# Antibody Fv substitutions at the interface with fumarase D

The target was fumarase D from Enterobacterales.

Target sequence: MSEKNEFAEGKVICNEIGGAVLEVLGHKREFSVKSLINVLQEAQQDGHNYGEEREKGMELAIKILQNFG

Starting Fv, with heavy chain (HC) and light chain (LC) each numbered sequentially: VH: QVQLQESGPGLVKPSETLSLTCTVSGYTRFSRHFWGWIRQPPGKGLEWIGSIDGSGNTYYNPSLKTRVTISVDTSKNQFSLKLSSVTAADTAVYYCARGAVLVTLDPSIRTVVFFIWGQGTMVTVSS VL: QSALTQPPSASGSPGQSVTISCTGTSSDIGDNSLVSWYQQHPGKAPKLMIYENSTRLSGVPDRFSGSKSGNTASLTVSGLQAEDEADYYCSSTLRNLRIVFGGGTKLTVL

Modelled complex:
Amino acid sequence: MSEKNEFAEGKVICNEIGGAVLEVLGHKREFSVKSLINVLQEAQQDGHNYGEEREKGMELAIKILQNFG
Amino acid sequence: QVQLQESGPGLVKPSETLSLTCTVSGYTRFSRHFWGWIRQPPGKGLEWIGSIDGSGNTYYNPSLKTRVTISVDTSKNQFSLKLSSVTAADTAVYYCARGAVLVTLDPSIRTVVFFIWGQGTMVTVSS
Amino acid sequence: QSALTQPPSASGSPGQSVTISCTGTSSDIGDNSLVSWYQQHPGKAPKLMIYENSTRLSGVPDRFSGSKSGNTASLTVSGLQAEDEADYYCSSTLRNLRIVFGGGTKLTVL
């Protein structure tokens, strides 16, 4: 994997985690790794087409978050 | 925008094979989801028939296992149910559903949840 | 027969709270299991309400809540409204991804 692809992938991962954080905080939910995973997983399963880039980013973000629980 | 639609014959004769197809419309990646068949006899509860995961592994209700085959055709955006040797007890509304084996913080715990369901199709087993 | 036992019916008046139980063995609903709850209106497909015992799916009103203690899961509907009249099913995932549903509870709003 090229260095350029790793940077782009890292940016998408950060965007997905950041969005999940804002969602959890905006709804005044308990802030936890579990709640971030739940937000991302619901997005994967809600039937909207987010496109390949975002869907890959959600998958990678969940894998990273799972390692910190 | 992902939608699931069941299709197949509404009437099946005893001892024959019930064959249903679930067509997935909208953008989806079969490998990222868990695909299930659930049935409901008239006036009764839900019964899980079986599932297929993104790797092609199948999981069947032990009470039906000898009669059930679930398969996927990704080129047609479809997955299918075959239930052999049917009797009147197999008369039910049949649902297809899309879900996931959820990621949890305890990898020893696996849970399946179905997020999207088809509208259901009635199958009657009668002479 | 269902591996998860629910009362066949439950009822309450508008504005009240109703709790629907879901009980099984430790292998069916114990500490290593997570419960989900589905709502089904007549003639419609089931709809996911709660997963992982107590996590409300986005868009589900907060008057729906779930919990689990020991081998019993509970769905509580507070502030009961007419549209809550439906059948409710609990579900659990067993070994080898075997999925079981409770027998269902018909909730009536009086």

All structures and binding outcomes described here were predicted by computation rather than measured.

## CDR-H1 and CDR-H3

With the starting design as the template, the first variant carried phenylalanine in place of HC Tyr27 and tyrosine in place of HC Phe115. Predicted binding was greatly reduced. HC Tyr27 had rested against target Asn49 and Glu55, and HC Phe115 against target Gln45. Each ring changed by only a hydroxyl group, yet no reliable pose emerged, leaving the cause unresolved.

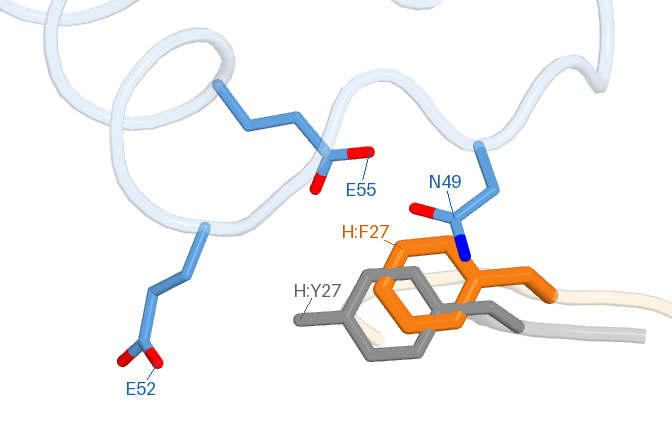
Phenylalanine in place of HC Tyr27 near target Asn49, Glu52 and Glu55, with the old side chain gray, the new one orange and target residues blue. Dashes in these pictures mark polar contacts in a single prediction; the text follows the consensus of the predictions, so the two can differ.

Asparagine in place of HC Arg29, together with tyrosine in place of HC His33, had a negative predicted effect. The arginine had formed salt bridges with target Glu52 and Glu55, whereas asparagine found no stable partner. HC His33 had hydrogen-bonded to target Gln45; the tyrosine instead bonded to target Asp46 and lay against Asp46 and His48. The Fv adopted a different pose, so the loss could not be traced to one contact.

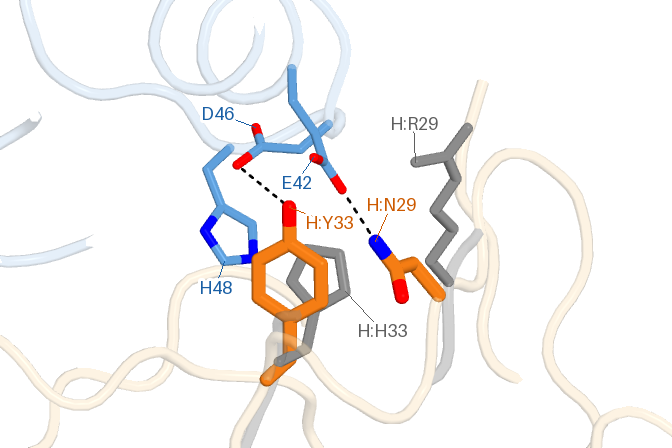
Tyrosine in place of HC His33 and asparagine in place of HC Arg29, with target Glu42, Asp46 and His48 and the old binder overlaid on the new pose.

Predicted binding was sharply reduced by aspartate in place of HC Leu102 combined with isoleucine in place of HC Phe115. The original side chains had packed against target Gln41 and Gln45, respectively, and the variant could not be placed with confidence. Burying a charge or removing a flat aromatic surface could each have been costly.

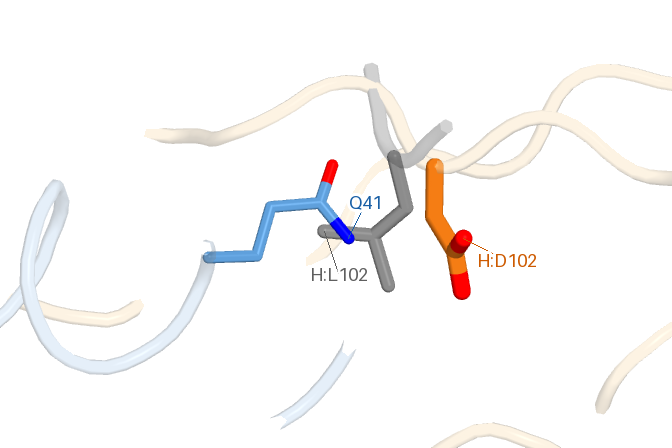
Aspartate in place of HC Leu102 near target Gln41, overlaid on the template's pose.

Phenylalanine in place of HC Leu105 had a strongly negative predicted effect. Leucine had contacted target Lys34 and Gly69, and the larger ring also reached Val33, Ile37 and Gln66. However, HC Arg32 lost its salt bridge to target Glu55, and LC Thr55 its hydrogen bond to target Lys34. This template may have accommodated the ring only at a cost elsewhere.

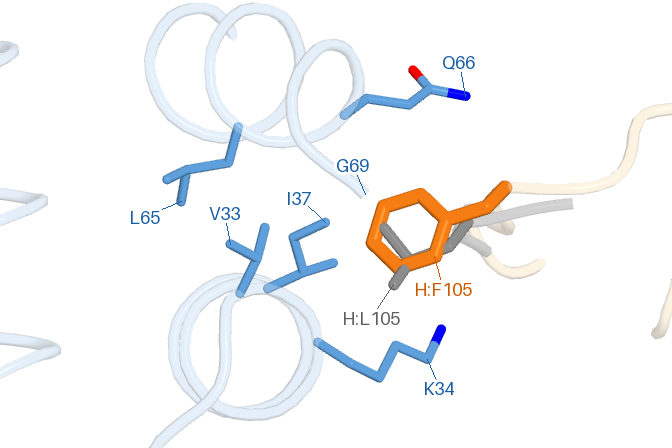
Phenylalanine in place of HC Leu105 among target Val33, Lys34, Ile37, Leu65, Gln66 and Gly69.

With histidine in place of HC Ala100, predicted binding was again greatly reduced. Alanine had sat against target Gln45; histidine kept that contact, added a hydrogen bond to it and reached target Gln41. Meanwhile, HC Arg32 no longer packed against target Glu55, and the bond from LC Thr55 to target Lys34 disappeared. The extra bulk plausibly disturbed a fit suited to a methyl group.

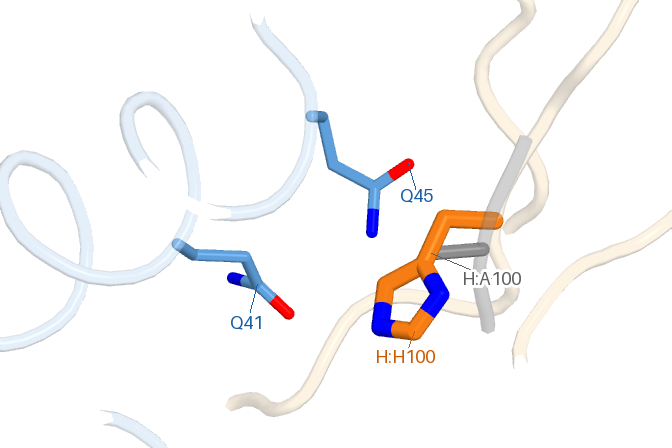
Histidine in place of HC Ala100 beside target Gln41 and Gln45.

Histidine in place of HC Arg32 left predicted binding essentially unchanged. The arginine had paired with target Glu55 and Glu59, while the shorter, largely neutral histidine only grazed target Gln45 and Glu59. HC Arg29 also lost target Glu52, and LC Thr55 its bond to target Lys34. These polar contacts appeared to contribute little overall, perhaps because water competed for them, and the template was retained.

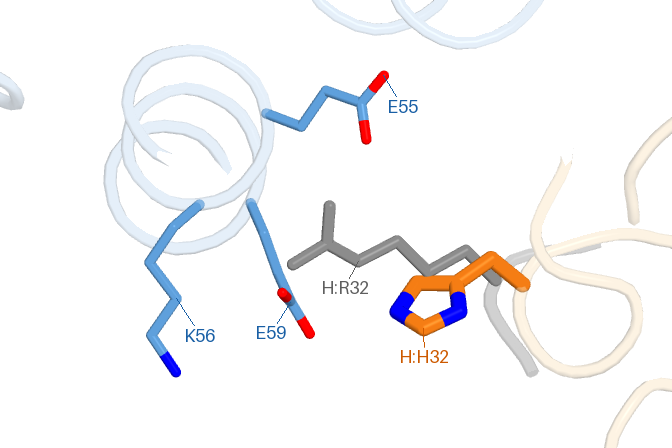
Histidine in place of HC Arg32 near target Glu55, Lys56 and Glu59.

The predicted effect of histidine in place of HC Arg98 with proline in place of HC Thr104 was strongly negative. HC Arg98 had only skimmed target Gln44 through Gly47, and HC Thr104 had made a backbone hydrogen bond to target Gln66. No dependable pose was obtained. Proline restricts the backbone and lacks an amide hydrogen, and the arginine may have supported the loop's base, so either substitution could have reshaped CDR-H3.

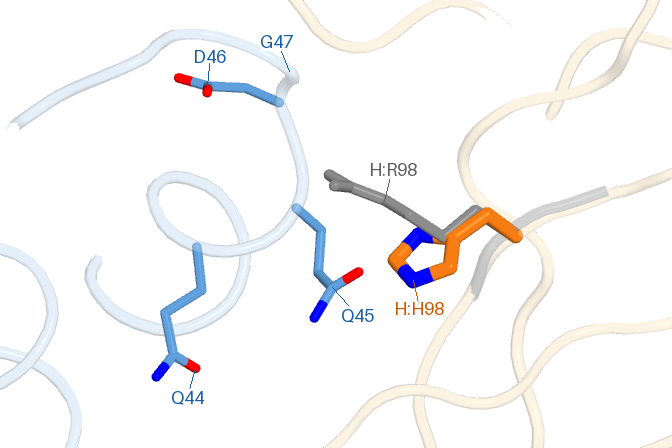
Histidine in place of HC Arg98 near target Gln44, Gln45, Asp46 and Gly47, overlaid on the template's pose.

## CDR-L2 and the heavy-chain loops

A variant with isoleucine in place of both LC Thr55 and LC Leu57 showed greatly reduced predicted binding. The threonine had hydrogen-bonded to target Lys34, and the leucine had packed against target Glu42. In the altered pose that resulted, LC Ile55 brushed target Tyr50 and LC Ile57 lay against target Asn49. Isoleucine branches closer to the backbone than leucine and may have fitted poorly at LC position 57, although that substitution was not tested alone.

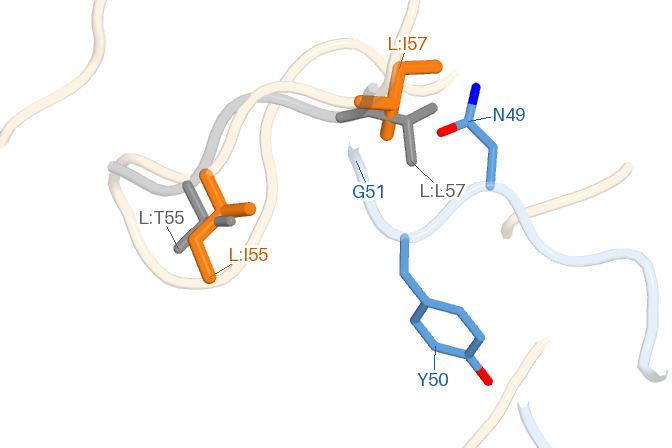
Isoleucine in place of LC Thr55 and LC Leu57, with target Asn49, Tyr50 and Gly51 and the old binder overlaid on the new pose.

Predicted binding was about the same with proline in place of HC Tyr27 and glutamine in place of HC Leu105. Proline kept the contact with target Asn49 but not Glu55. Glutamine exchanged packing against target Lys34 and Gly69 for packing against Val33 and a hydrogen bond to the Phe68 backbone. HC Thr104 lost its backbone bond to target Gln66. Gains and losses may have balanced, and neither substitution was kept.

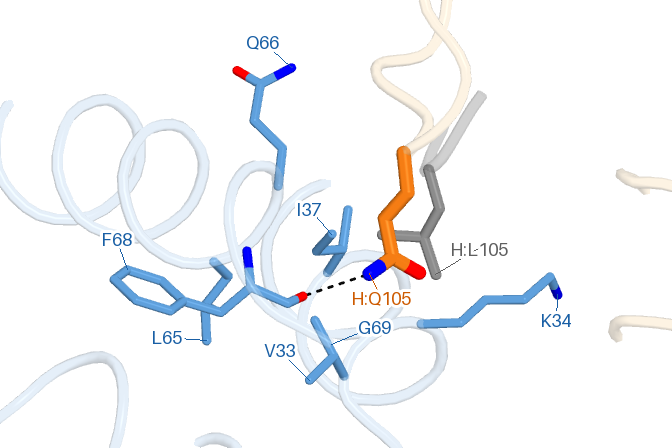
Glutamine in place of HC Leu105 among target Val33, Lys34, Ile37, Leu65, Gln66, Phe68 and Gly69.

Glutamate in place of HC Val101, paired with valine in place of LC Thr55, improved predicted binding. HC position 101 made only marginal contact with target Gln41 before and after. The valine, similar to threonine in shape but lacking its hydroxyl, gave up the bond to target Lys34 and lightly touched target Asn38 and Glu42. These contacts did not explain the gain. Both substitutions entered the template.

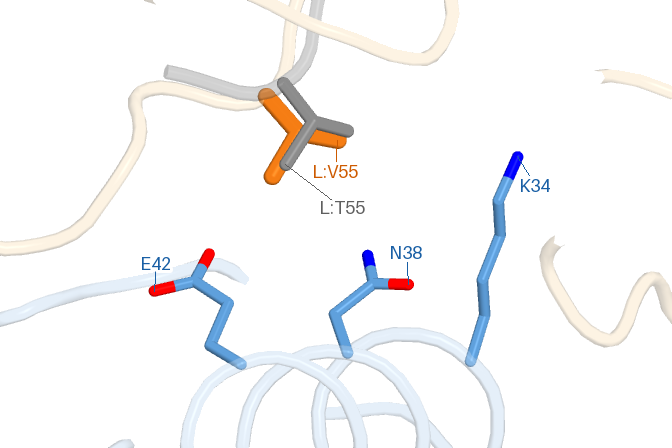
Valine in place of LC Thr55 near target Lys34, Asn38 and Glu42.

## The base and tip of CDR-H3

On this template, glycine in place of HC Arg98 and tyrosine in place of HC Gly99 had a strongly negative predicted effect. The arginine had been in faint contact with target Gln44, Gln45 and Gly47, and the glycine with target Gln45. The variant yielded no credible pose. Because so little direct contact was at stake, disruption of the loop's shape or crowding by the tyrosine seemed more likely.

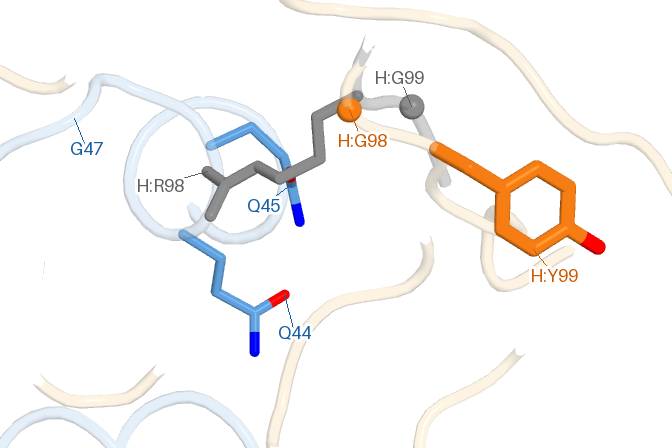
Glycine in place of HC Arg98 and tyrosine in place of HC Gly99 near target Gln44, Gln45 and Gly47.

Phenylalanine in place of HC Leu105 was then tested on the current template, and predicted binding was improved. As before, the ring extended leucine's contacts with target Lys34 and Gly69 to Val33, Ile37 and Gln66, a partly hydrophobic patch suited to an aromatic side chain. This time no losses appeared elsewhere. The reversal suggested that the ring's benefit depended on HC Glu101, LC Val55 or both. The variant became the template.

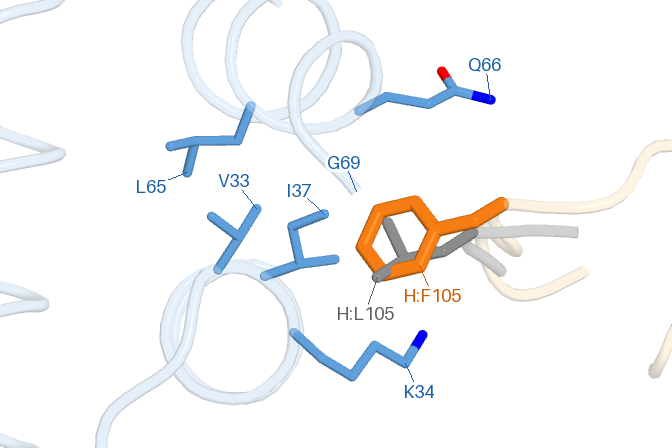
Phenylalanine in place of HC Leu105, with target Val33, Lys34, Ile37, Leu65, Gln66 and Gly69.

## Heavy-chain contacts along the target helices

Tyrosine in place of HC Arg32 and proline in place of HC Phe105 together reduced predicted binding. The arginine had only grazed target Gln45 in this template, and tyrosine gained a hydrogen bond to target Glu59. Proline, however, gave up the ring's broad packing and retained just a slight contact with target Gly69. That lost surface probably outweighed the new bond.

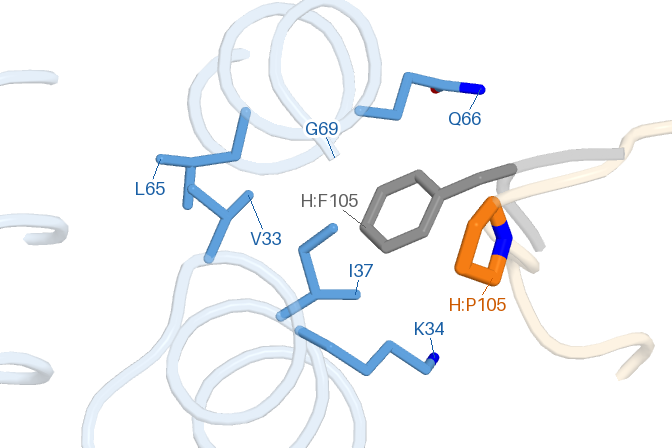
Proline in place of HC Phe105 near target Val33, Lys34, Ile37, Leu65, Gln66 and Gly69.

The predicted effect was positive for glutamate in place of HC Arg29 with methionine in place of HC Leu102. Neither the arginine, in this template, nor the glutamate contacted the target consistently, and methionine packed against target Gln41 as leucine had. Elsewhere, HC Arg32 gained a salt bridge to target Glu52 and HC Glu101 a backbone hydrogen bond to target Gln41, while HC Val103 lost target Ile62 and HC Phe105 lost target Val33. Flexible methionine may have let the loop settle differently, but the individual contributions were unresolved. Both substitutions were carried forward.

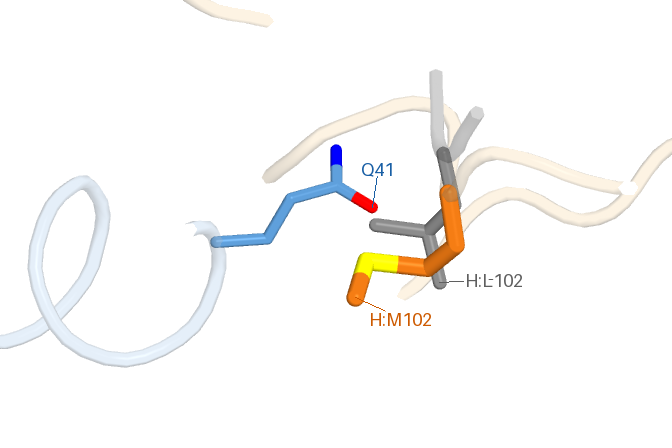
Methionine in place of HC Leu102 beside target Gln41.

Asparagine in place of HC Tyr27 plus serine in place of HC Gly99 greatly reduced predicted binding. The tyrosine had packed against target Asn49, the glycine had lightly touched target Gln45, and no reliable pose remained. Serine may have crowded the base of CDR-H3, consistent with the earlier tyrosine variant there, though lost packing at HC position 27 was also possible.

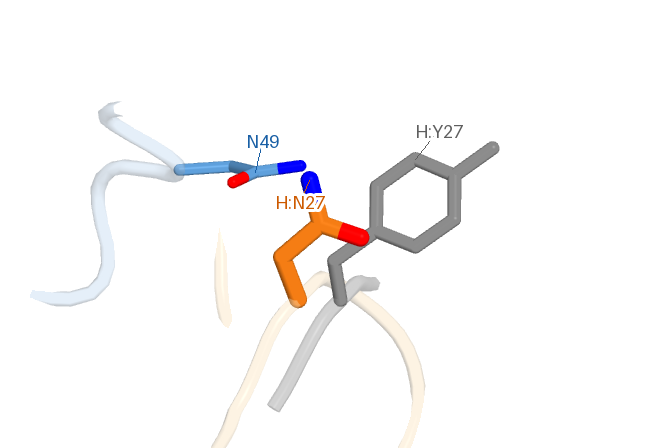
Asparagine in place of HC Tyr27 near target Asn49, overlaid on the template's pose.

## The whole interface

The best design carried HC Glu29, Glu101, Met102 and Phe105, along with LC Val55. Its predicted binding was greatly improved over the start, and its interface was modelled with confidence.

Final sequence: VH: QVQLQESGPGLVKPSETLSLTCTVSGYTEFSRHFWGWIRQPPGKGLEWIGSIDGSGNTYYNPSLKTRVTISVDTSKNQFSLKLSSVTAADTAVYYCARGAEMVTFDPSIRTVVFFIWGQGTMVTVSS VL: QSALTQPPSASGSPGQSVTISCTGTSSDIGDNSLVSWYQQHPGKAPKLMIYENSVRLSGVPDRFSGSKSGNTASLTVSGLQAEDEADYYCSSTLRNLRIVFGGGTKLTVL

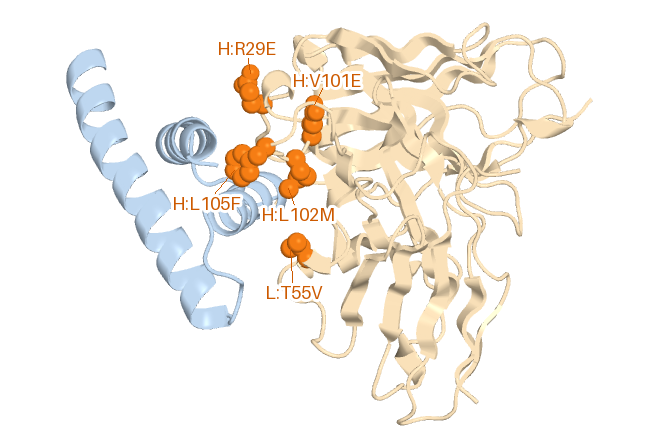
The final complex, with the target pale blue, the binder pale orange and side chains that differ from the start as orange spheres.

The predictions favored an interface centered on CDR-H3. Small HC Ala100 and aromatic HC Phe115 packed against target Gln45, which also hydrogen-bonded to HC His33. Target Gln41 received backbone hydrogen bonds from HC Glu101 and Val103 and nonpolar packing from HC Met102 and Val103. Phenylalanine at HC position 105 covered target Lys34, Ile37, Gln66 and Gly69, but helped only once HC Glu101 and LC Val55 were present.

Around this center, acidic LC Glu52 paired with target Lys34, while LC Tyr51, Leu57 and the Ser58 backbone engaged target Glu42. HC Val2 and Tyr27 met the target loop at Gly47 and Asn49. HC Arg32 paired with target Glu52 and Glu59, although positive charge in CDR-H1 appeared dispensable.

The predictions argued against bulk at HC position 100. Less conclusively, since these were tested only in pairs, they disfavored replacing HC Arg98, Gly99, Phe115 or His33, and placing aspartate at HC position 102, proline at HC positions 104 or 105, or isoleucine at LC position 57. Added contacts tended to be favored only when the rest of the interface could accommodate them.